Nanobody substitutions against a Segatella copri lipocalin-like protein

The surface that this nanobody covered on the lipocalin-like domain-containing protein of Segatella copri was made of several strands, their neighbouring loops and a helical stretch. It mixed hydrophobic side chains with charged ones, many of them acidic. Nothing was measured at the bench: all structures and outcomes came from a prediction model.

Target sequence: MKTNIVGTWELTHIKGWYWADDEDESHITVDKSPESDDKFRFSLNANGGCIWYDYDAGTWKSYSGITKYELNANILIIKDSYSSGDETDWQTCKRFKIVSIKGNTMICTVCLMDEGDTERLHLRKDKY

Starting nanobody: EVQLVESGGGLVQAGGSLRLSCVASGIIFSFYAMAWYRQPPGNERDWVATIISRRTKYADSVKGRFTVSRDNAKNTLYLQMNSLEPEDTATYYCWDPDGDIWGQGTLVTVSS

Modelled complex:
């Protein structure tokens, strides 16, 4: 898993379902490509460094802060740096639960407050 | 570093409306969970609403009156509050569960 995670990953599809917030507790099926507001990319390098990319007004823009990632079992944790007194400290910014990595496809979920959801994010590794 | 800053609180008459904003700095929060909580004077923080991507959930006390939305291009989470009642008086906070990050809060006072 660790060597398969290195590369640039982009959200390309969202599939699954989640419980609706109504009295009937119906569920809503999701099977779509991300909308502009949902798009993200991140690059994970072999030394633990990370680059996050946001989609803004039709353009990918890299976050300029120093970031890293950690893989704790199947949880991918993205951290941002900040100053704490005379030290550099790290703050968790994102957590993804990895379901699988097969070739250039990663399937994951966000770590949710509501554990009943089965919505899955399909990420594809960029060439190069 | 991720930081959350709420704004838009103030004094409003019962039956009125108010829109709160929560501006995030740091990594942009595309496709992630955020929540609104409120703390009435002298009481504990109560959950108000959660948004995950475009999915929303609300506490029963605010359903039909409050709406959460987000503008990822502006890194902003909104809470639209309609038909306000005096019991809605509280300091409202936004929360990022991934980092366990809270904003400083914005005070909403609803007068009769």

Residues are numbered sequentially along each chain, not by an antibody scheme, and belong to the nanobody unless marked as the target's. Each step was made on the working design, the best one so far, and compared with it.

The first step was Gly26→Asn + Phe29→Trp + Tyr58→His, and the predicted change in binding was an increase. In CDR2, Tyr58 had held target Asp21 through a backbone hydrogen bond. Histidine kept that bond, added another and rested against the aspartate, a natural partner for its polar ring. In CDR1, Asn26 only grazed target Tyr63, as glycine had, and Trp29 made no lasting contact. Histidine had the clearest new interactions, but the gain belonged to the set, and all three were carried forward.

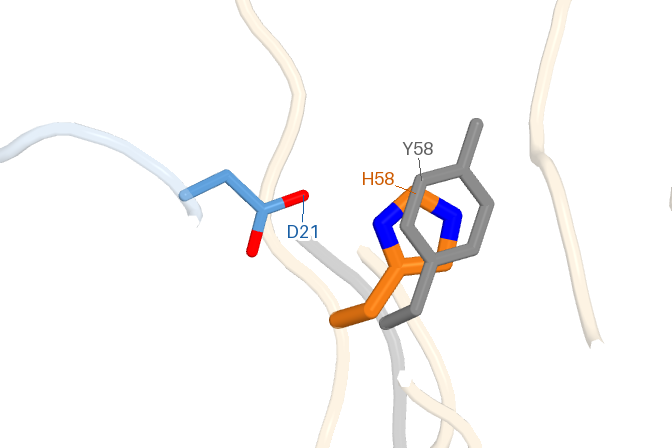
Tyr58→His beside target Asp21, with the old side chain in gray, the new one in orange and target residues in blue. In every panel, a dashed line is a polar contact in that particular model; the text goes by what most predictions agree on, which may be fewer bonds.

Arg55→Asp, in CDR2, gave a worse binder by prediction. Arginine had lain against target Tyr18 and formed a salt bridge with target Asp117. Aspartate hydrogen-bonded to the tyrosine but lost the bridge and brought its negative charge close to target Glu119. Repulsion in this acidic patch was a likely cause, and arginine stayed.

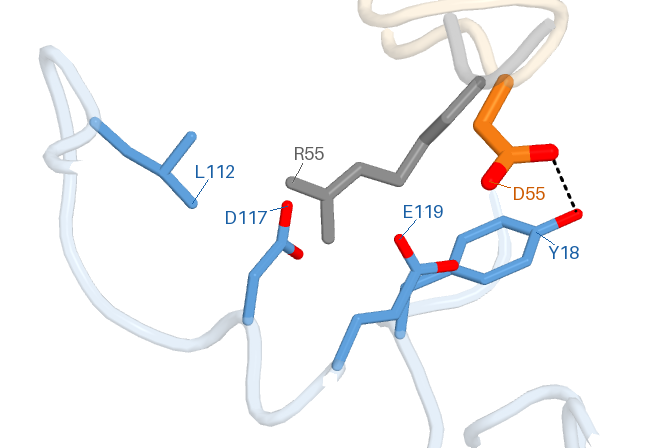
Arg55→Asp with target Tyr18, Asp117 and Glu119.

Carrying Phe31→Tyr + Ala33→Ser in CDR1, the modelled complex appeared more stable than that of the working design. Tyr31 kept phenylalanine's contacts with target Ile14, Asp38, Val110 and Leu121, and gained a hydrogen bond to target Glu119 and backbone hydrogen bonds to target Asp38 and Lys94. Ala33 had merely brushed target Leu112, whereas serine sat against it and bonded to the backbone of target Cys111. Each substitution added a hydroxyl with little bulk, which seemed to suit a hydrophobic patch with polar edges. Both entered the working design.

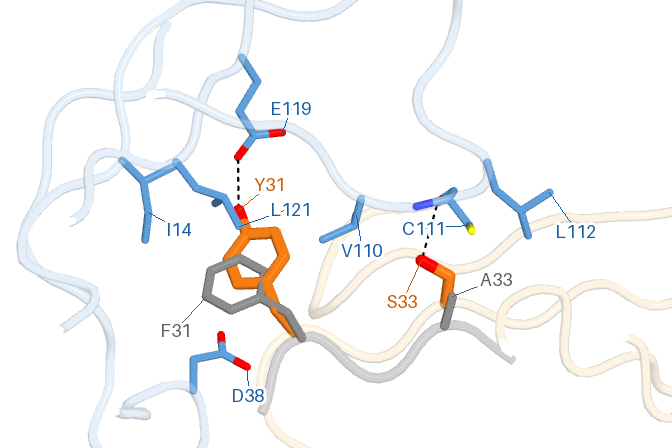
Phe31→Tyr + Ala33→Ser among target Ile14, Asp38, Val110, Cys111, Leu112, Glu119 and Leu121.

The mutant Tyr31→Leu + Ile52→Glu was classed by prediction as strongly affinity-reducing. Leucine reached only target Phe40 and Val110 and made none of tyrosine's hydrogen bonds. In CDR2, Ile52 had covered target Leu112 and Met113, while glutamate gave up both and sat near the like charge of target Asp114. The nanobody shifted on the target. Either substitution could have done the damage, and neither was kept.

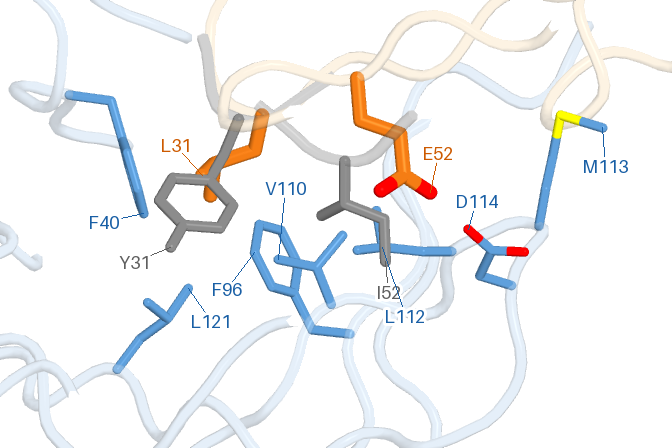
Tyr31→Leu + Ile52→Glu with target Phe40, Val110, Leu112, Met113 and Asp114.

Next came Tyr32→Ser in CDR1, and the resulting nanobody was expected to bind more loosely than the working design. Both side chains only skimmed target Lys94, so direct contacts did not explain the loss. Elsewhere, Thr50 left target Leu112 and Pro97 left target Cys111, suggesting that the ring helped support neighbouring loops. Tyrosine was retained.

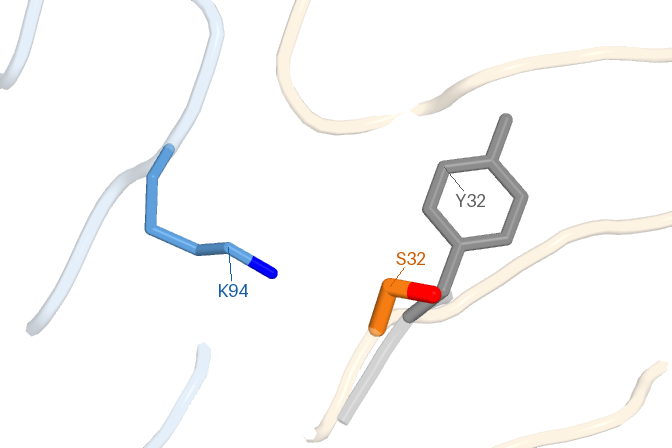
Tyr32→Ser near target Lys94.

For Ser53→Phe + Thr56→Ile in CDR2, the computed change in binding was a large decrease. Serine's hydrogen bond to target Asp38 gave way to a ring lying against that residue and target Ile14, and Tyr31 lost its packing against both. Position 56 stayed on the fringe of target Asp21. The new ring may have crowded Tyr31, though it was not tested alone. The pair was dropped.

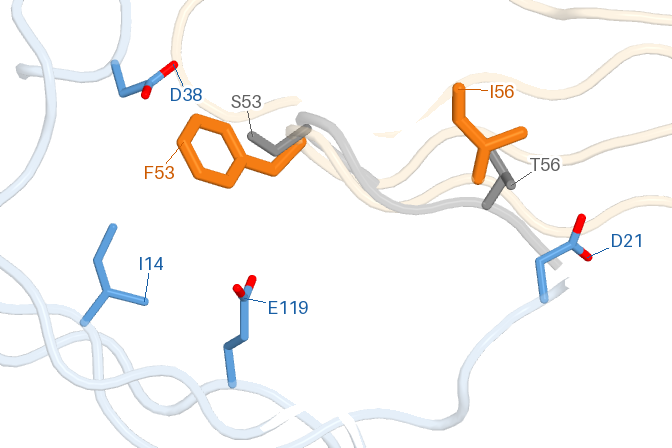
Ser53→Phe + Thr56→Ile with target Ile14, Asp21 and Asp38.

Thr50→Val + Arg55→Ser, also in CDR2, made a much worse binder in the model. Valine touched target Met113 where threonine had touched target Leu112. Serine bonded to the backbone of target Trp19, but a short, neutral side chain could not replace arginine's salt bridges to target Asp117 and Glu119. The binding position moved, and Ser53 lost its bond to target Asp38. Both substitutions were discarded.

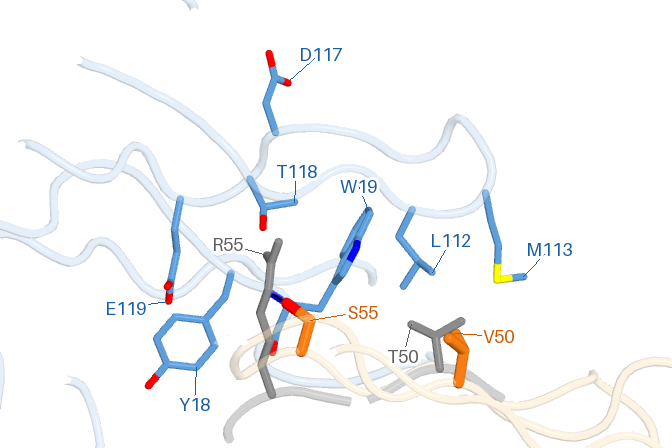
Thr50→Val + Arg55→Ser with target Tyr18, Trp19, Leu112, Met113, Asp117 and Glu119.

With Thr56→Asn + Asp98→Ser, the predicted complex looked less stable than the working design's. Asn56 gained backbone hydrogen bonds with target Asp21 and Asp22. In CDR3, however, Asp98 had lain along target Cys93 and Lys94 and hydrogen-bonded with target Arg95, and serine had only glancing contact with that strand. The nanobody settled differently. The new CDR2 bonds apparently did not make up for what was lost, and the working design stood.

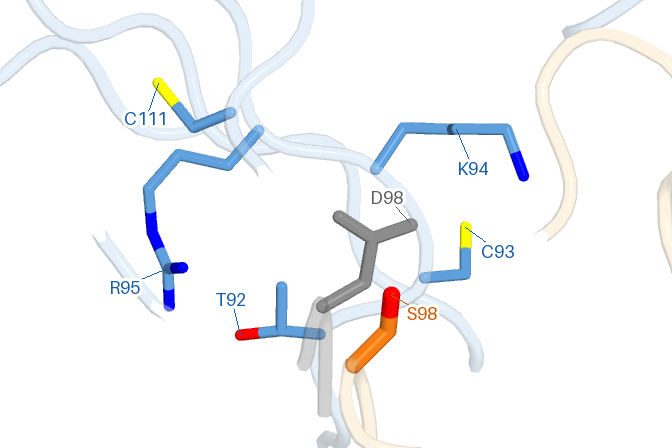
Asp98→Ser beside target Thr92, Cys93, Lys94 and Arg95.

Ile28→Val + Asp98→Trp was rated, computationally, as sharply affinity-reducing. In CDR1, Ile28 had nestled among target Trp52, Tyr63, Cys93 and Lys94, on the same strand that Asp98 gripped. The model could not place the mutant reliably, so its contacts could not be read. Shrinking one side chain while greatly enlarging the other may have spoiled the fit, and neither was kept.

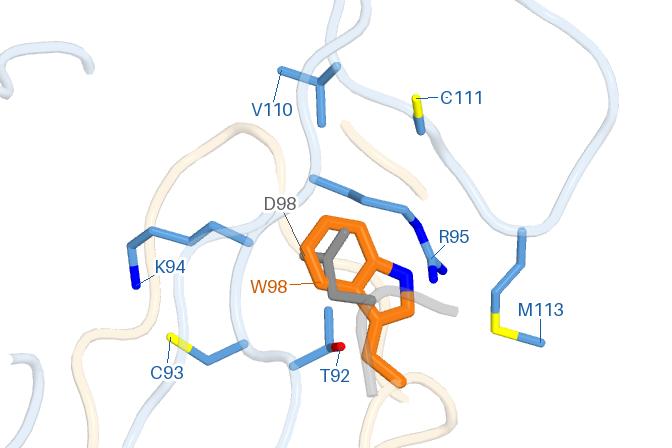
Asp98→Trp with target Cys93, Lys94 and Arg95.

The step Ser30→Lys + Tyr31→Phe + Asp98→Asn produced a nanobody predicted to bind far more loosely. In CDR1, lysine traded serine's hydrogen bond to target Asp54 for bonds to the backbone of target Ser36, Asp37 and Lys39. Phe31 retained hydrophobic contacts but none of tyrosine's hydrogen bonds, and Asn98 kept only one of aspartate's links to target Arg95. With three polar anchors altered and the nanobody displaced, no single cause could be assigned. All three were rejected.

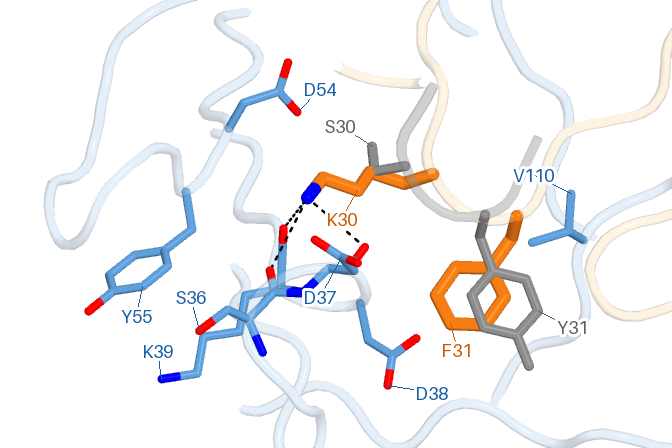
Ser30→Lys + Tyr31→Phe with target Ser36, Asp37, Asp38, Lys39, Asp54 and Val110.

For Gly99→Trp in CDR3, the modelled change in binding was a steep decrease. Glycine had scarcely met target Thr92, while tryptophan spread over target Gln91, Thr92 and Cys93. Despite the added contact, Pro97 left target Cys111 and Arg55 lost its bridge to target Asp117. The loop may have needed glycine's small size or flexibility, and glycine remained.

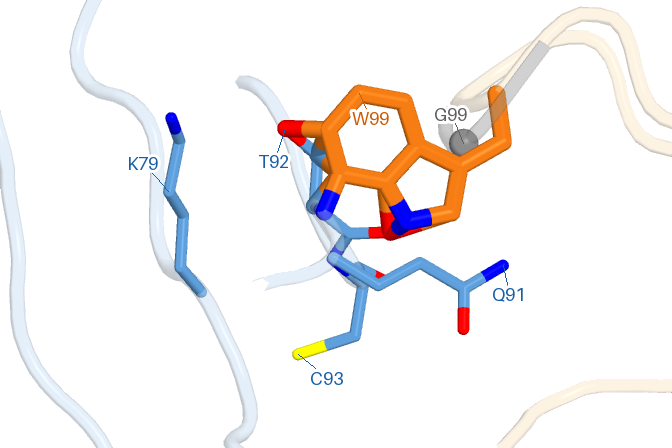
Gly99→Trp against target Gln91, Thr92 and Cys93.

Arg54→Phe, in CDR2, gave a better binder according to the prediction. Arginine had touched target Glu35 and formed salt bridges with target Asp37 and Asp38, whereas phenylalanine simply lay against target Asp37. Elsewhere, Tyr31 gained contact with target Leu11 and Ser33 with target Cys111. The local contacts did not explain the gain, though exposed salt bridges are often worth little and CDR1 may have seated better. Phe54 joined the working design.

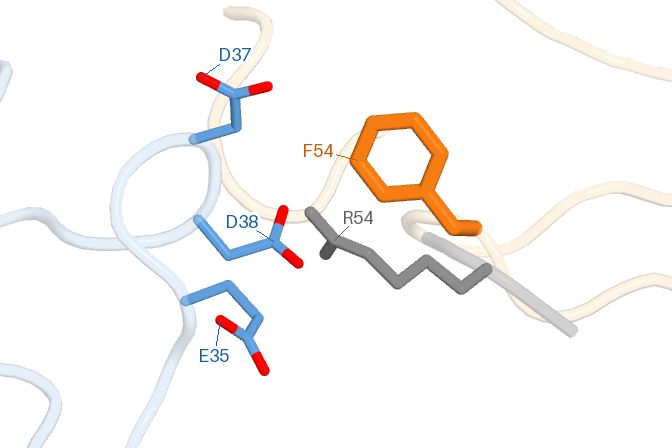
Arg54→Phe beside target Glu35, Asp37 and Asp38.

Carrying Ser30→Lys + Arg55→Lys + His58→Tyr, the complex appeared much less stable in the model. Lys30 lost serine's hydrogen bonds to target Lys39 and Asp54, perhaps being too long for the site. Lys55 bridged target Asp114 and Asp117 but no longer target Glu119, and Tyr58 kept only the backbone bond to target Asp21. The effects could not be separated, and none of the three was adopted.

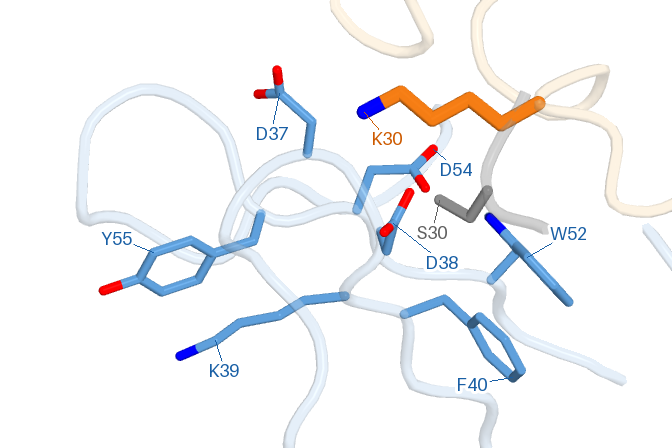
Ser30→Lys among target Asp38, Lys39, Phe40 and Asp54.

The mutant Phe54→Pro fell, by prediction, in the strongly affinity-reducing class. Proline lost the contact with target Asp37 and only brushed target Lys32, while Tyr31 and Ser33 lost hydrogen bonds to target Asp38 and Cys111. Its constrained backbone may have bent CDR2 and unsettled the adjacent CDR1. Phenylalanine stayed.

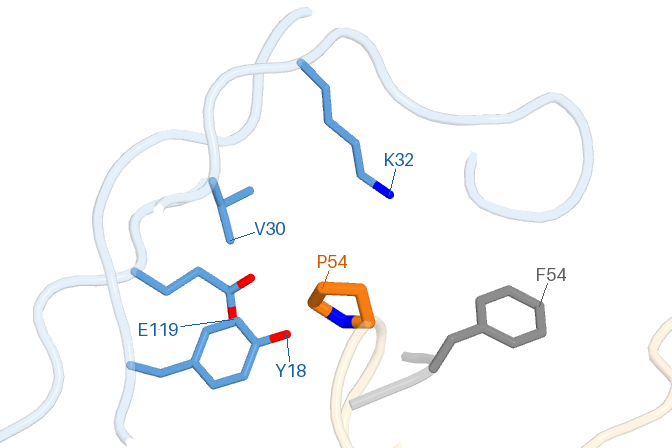
Phe54→Pro near target Tyr18 and Lys32, with the old binder laid onto the new pose.

Arg55→Lys + His58→Tyr was then evaluated as a pair, and the result was a far looser predicted binder. Lysine held target Tyr18 and Asp117 but missed target Glu119, and tyrosine had no consistent contact where histidine had bonded to target Asp21. CDR2 thus had fewer links to two acidic sites, and the pair was set aside.

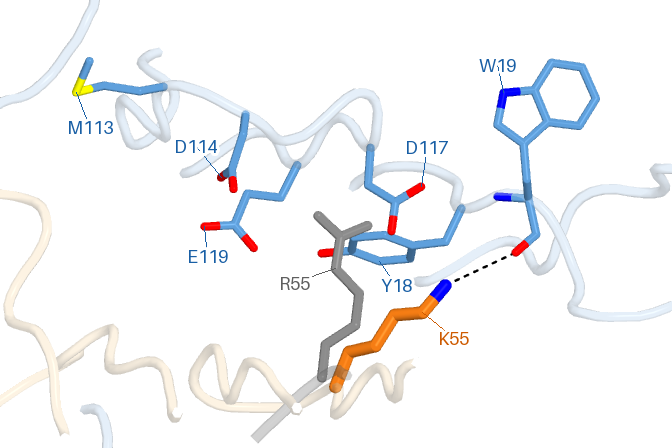
Arg55→Lys with target Tyr18, Asp117 and Glu119.

For His58→Lys, the predicted change in binding was essentially none. Lysine preserved the backbone bond to target Asp21 and replaced histidine's other hydrogen bond with a salt bridge. That aspartate seemed to accept either kind of partner, and histidine was left in place.

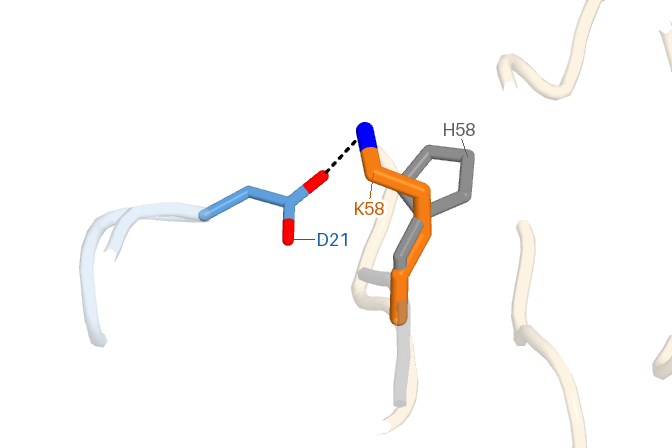
His58→Lys beside target Asp21.

Arg55→Lys alone gave a much worse binder in the calculation. Like arginine, lysine lay against target Tyr18 and bridged target Asp117 and Glu119, so these contacts did not account for the loss. Tyr31 and Ser33 did lose contacts, and arginine's broad, flat guanidinium group may have positioned the nanobody in a way that an amine could not. This substitution could by itself have explained the two earlier losses that included it. Arginine was kept.

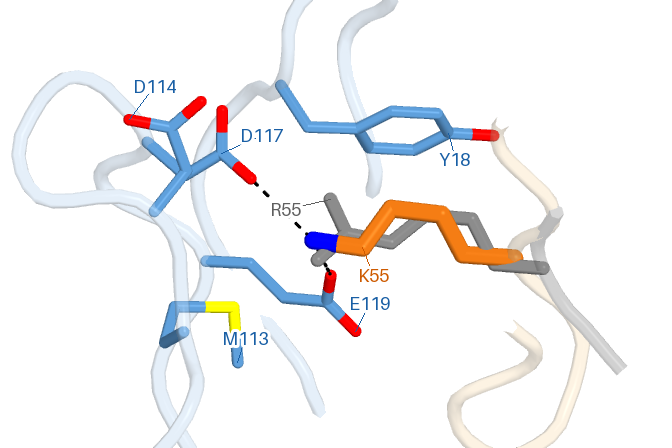
Arg55→Lys with target Tyr18, Asp114, Asp117 and Glu119.

With Asp98→Tyr + Ile101→Ser in CDR3, the computed complex appeared less stable than the working design's. Tyrosine stretched along target Thr92 to Arg95 and reached target Leu112, but lost aspartate's side-chain bond to the backbone of target Arg95. Ser101 hydrogen-bonded to target Gln91, which isoleucine had hardly reached. The broader contact apparently did not offset lost bonds, including those of Ser30 and Ser33 to the target backbone. Neither was carried forward.

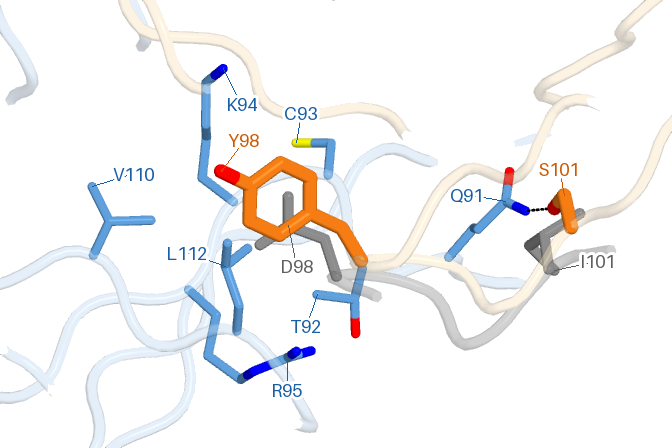
Asp98→Tyr + Ile101→Ser along target Gln91 to Arg95 and Leu112.

Lys57→Tyr, in CDR2, was classed as strongly affinity-reducing by the model. Lysine had been only marginally in touch with target Asp21. Tyrosine lay against it and target Trp19, bonding to the latter's backbone, but Ser30 and Tyr31 lost contacts with target Asp38. The ring may have pulled the nanobody out of position, or the positive charge may have mattered near this acidic loop. Lysine stayed.

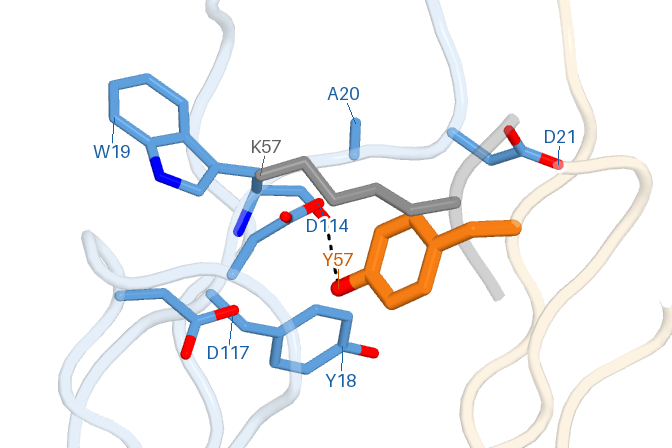
Lys57→Tyr with target Trp19 and Asp21.

The best design overall carried Gly26→Asn + Phe29→Trp + Phe31→Tyr + Ala33→Ser + Arg54→Phe + Tyr58→His. It was predicted to bind far better than the starting nanobody, with a confidently modelled interface.

Final nanobody: EVQLVESGGGLVQAGGSLRLSCVASNIIWSYYSMAWYRQPPGNERDWVATIISFRTKHADSVKGRFTVSRDNAKNTLYLQMNSLEPEDTATYYCWDPDGDIWGQGTLVTVSS

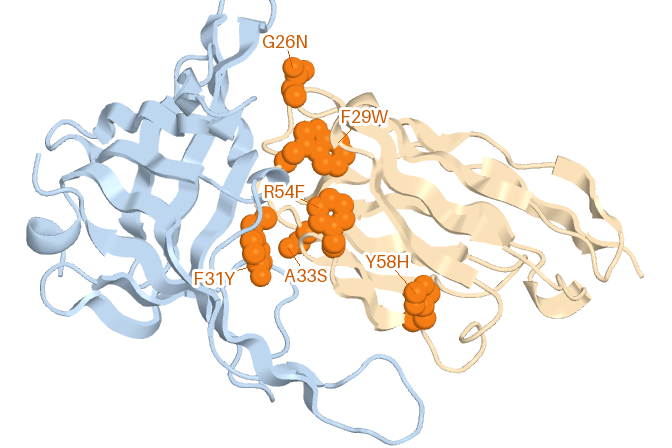
The whole final complex, with the target in pale blue, the binder in pale orange and side chains that differ from the start as orange spheres.

Overall, the predictions favored an aromatic ring at position 31, best seen with tyrosine, against target Leu11, Ile14, Val110 and Leu121. Around it they favored small hydroxyl side chains: Ser30 at target Asp54, Ser33 at the backbone of target Cys111 and Ser53 at target Asp38. Ile28 covered target Trp52 and Cys93, Ile52 covered target Leu112 and Met113, and Asp98 held the strand at target Arg95. These preferences all came from combined substitutions, so they were less certain individually.

Single substitutions gave firmer predictions. They favored arginine specifically at 55, facing target Asp117 and Glu119, phenylalanine over arginine or proline at 54, and histidine or lysine at 58, facing target Asp21. They also favored keeping Tyr32, Lys57 and Gly99, although these made little direct contact. The models argued against negative charge near the target's acidic loop at Asp117 and Glu119, and against large rings at 57 or 99, where extra local contact came with losses elsewhere in the interface.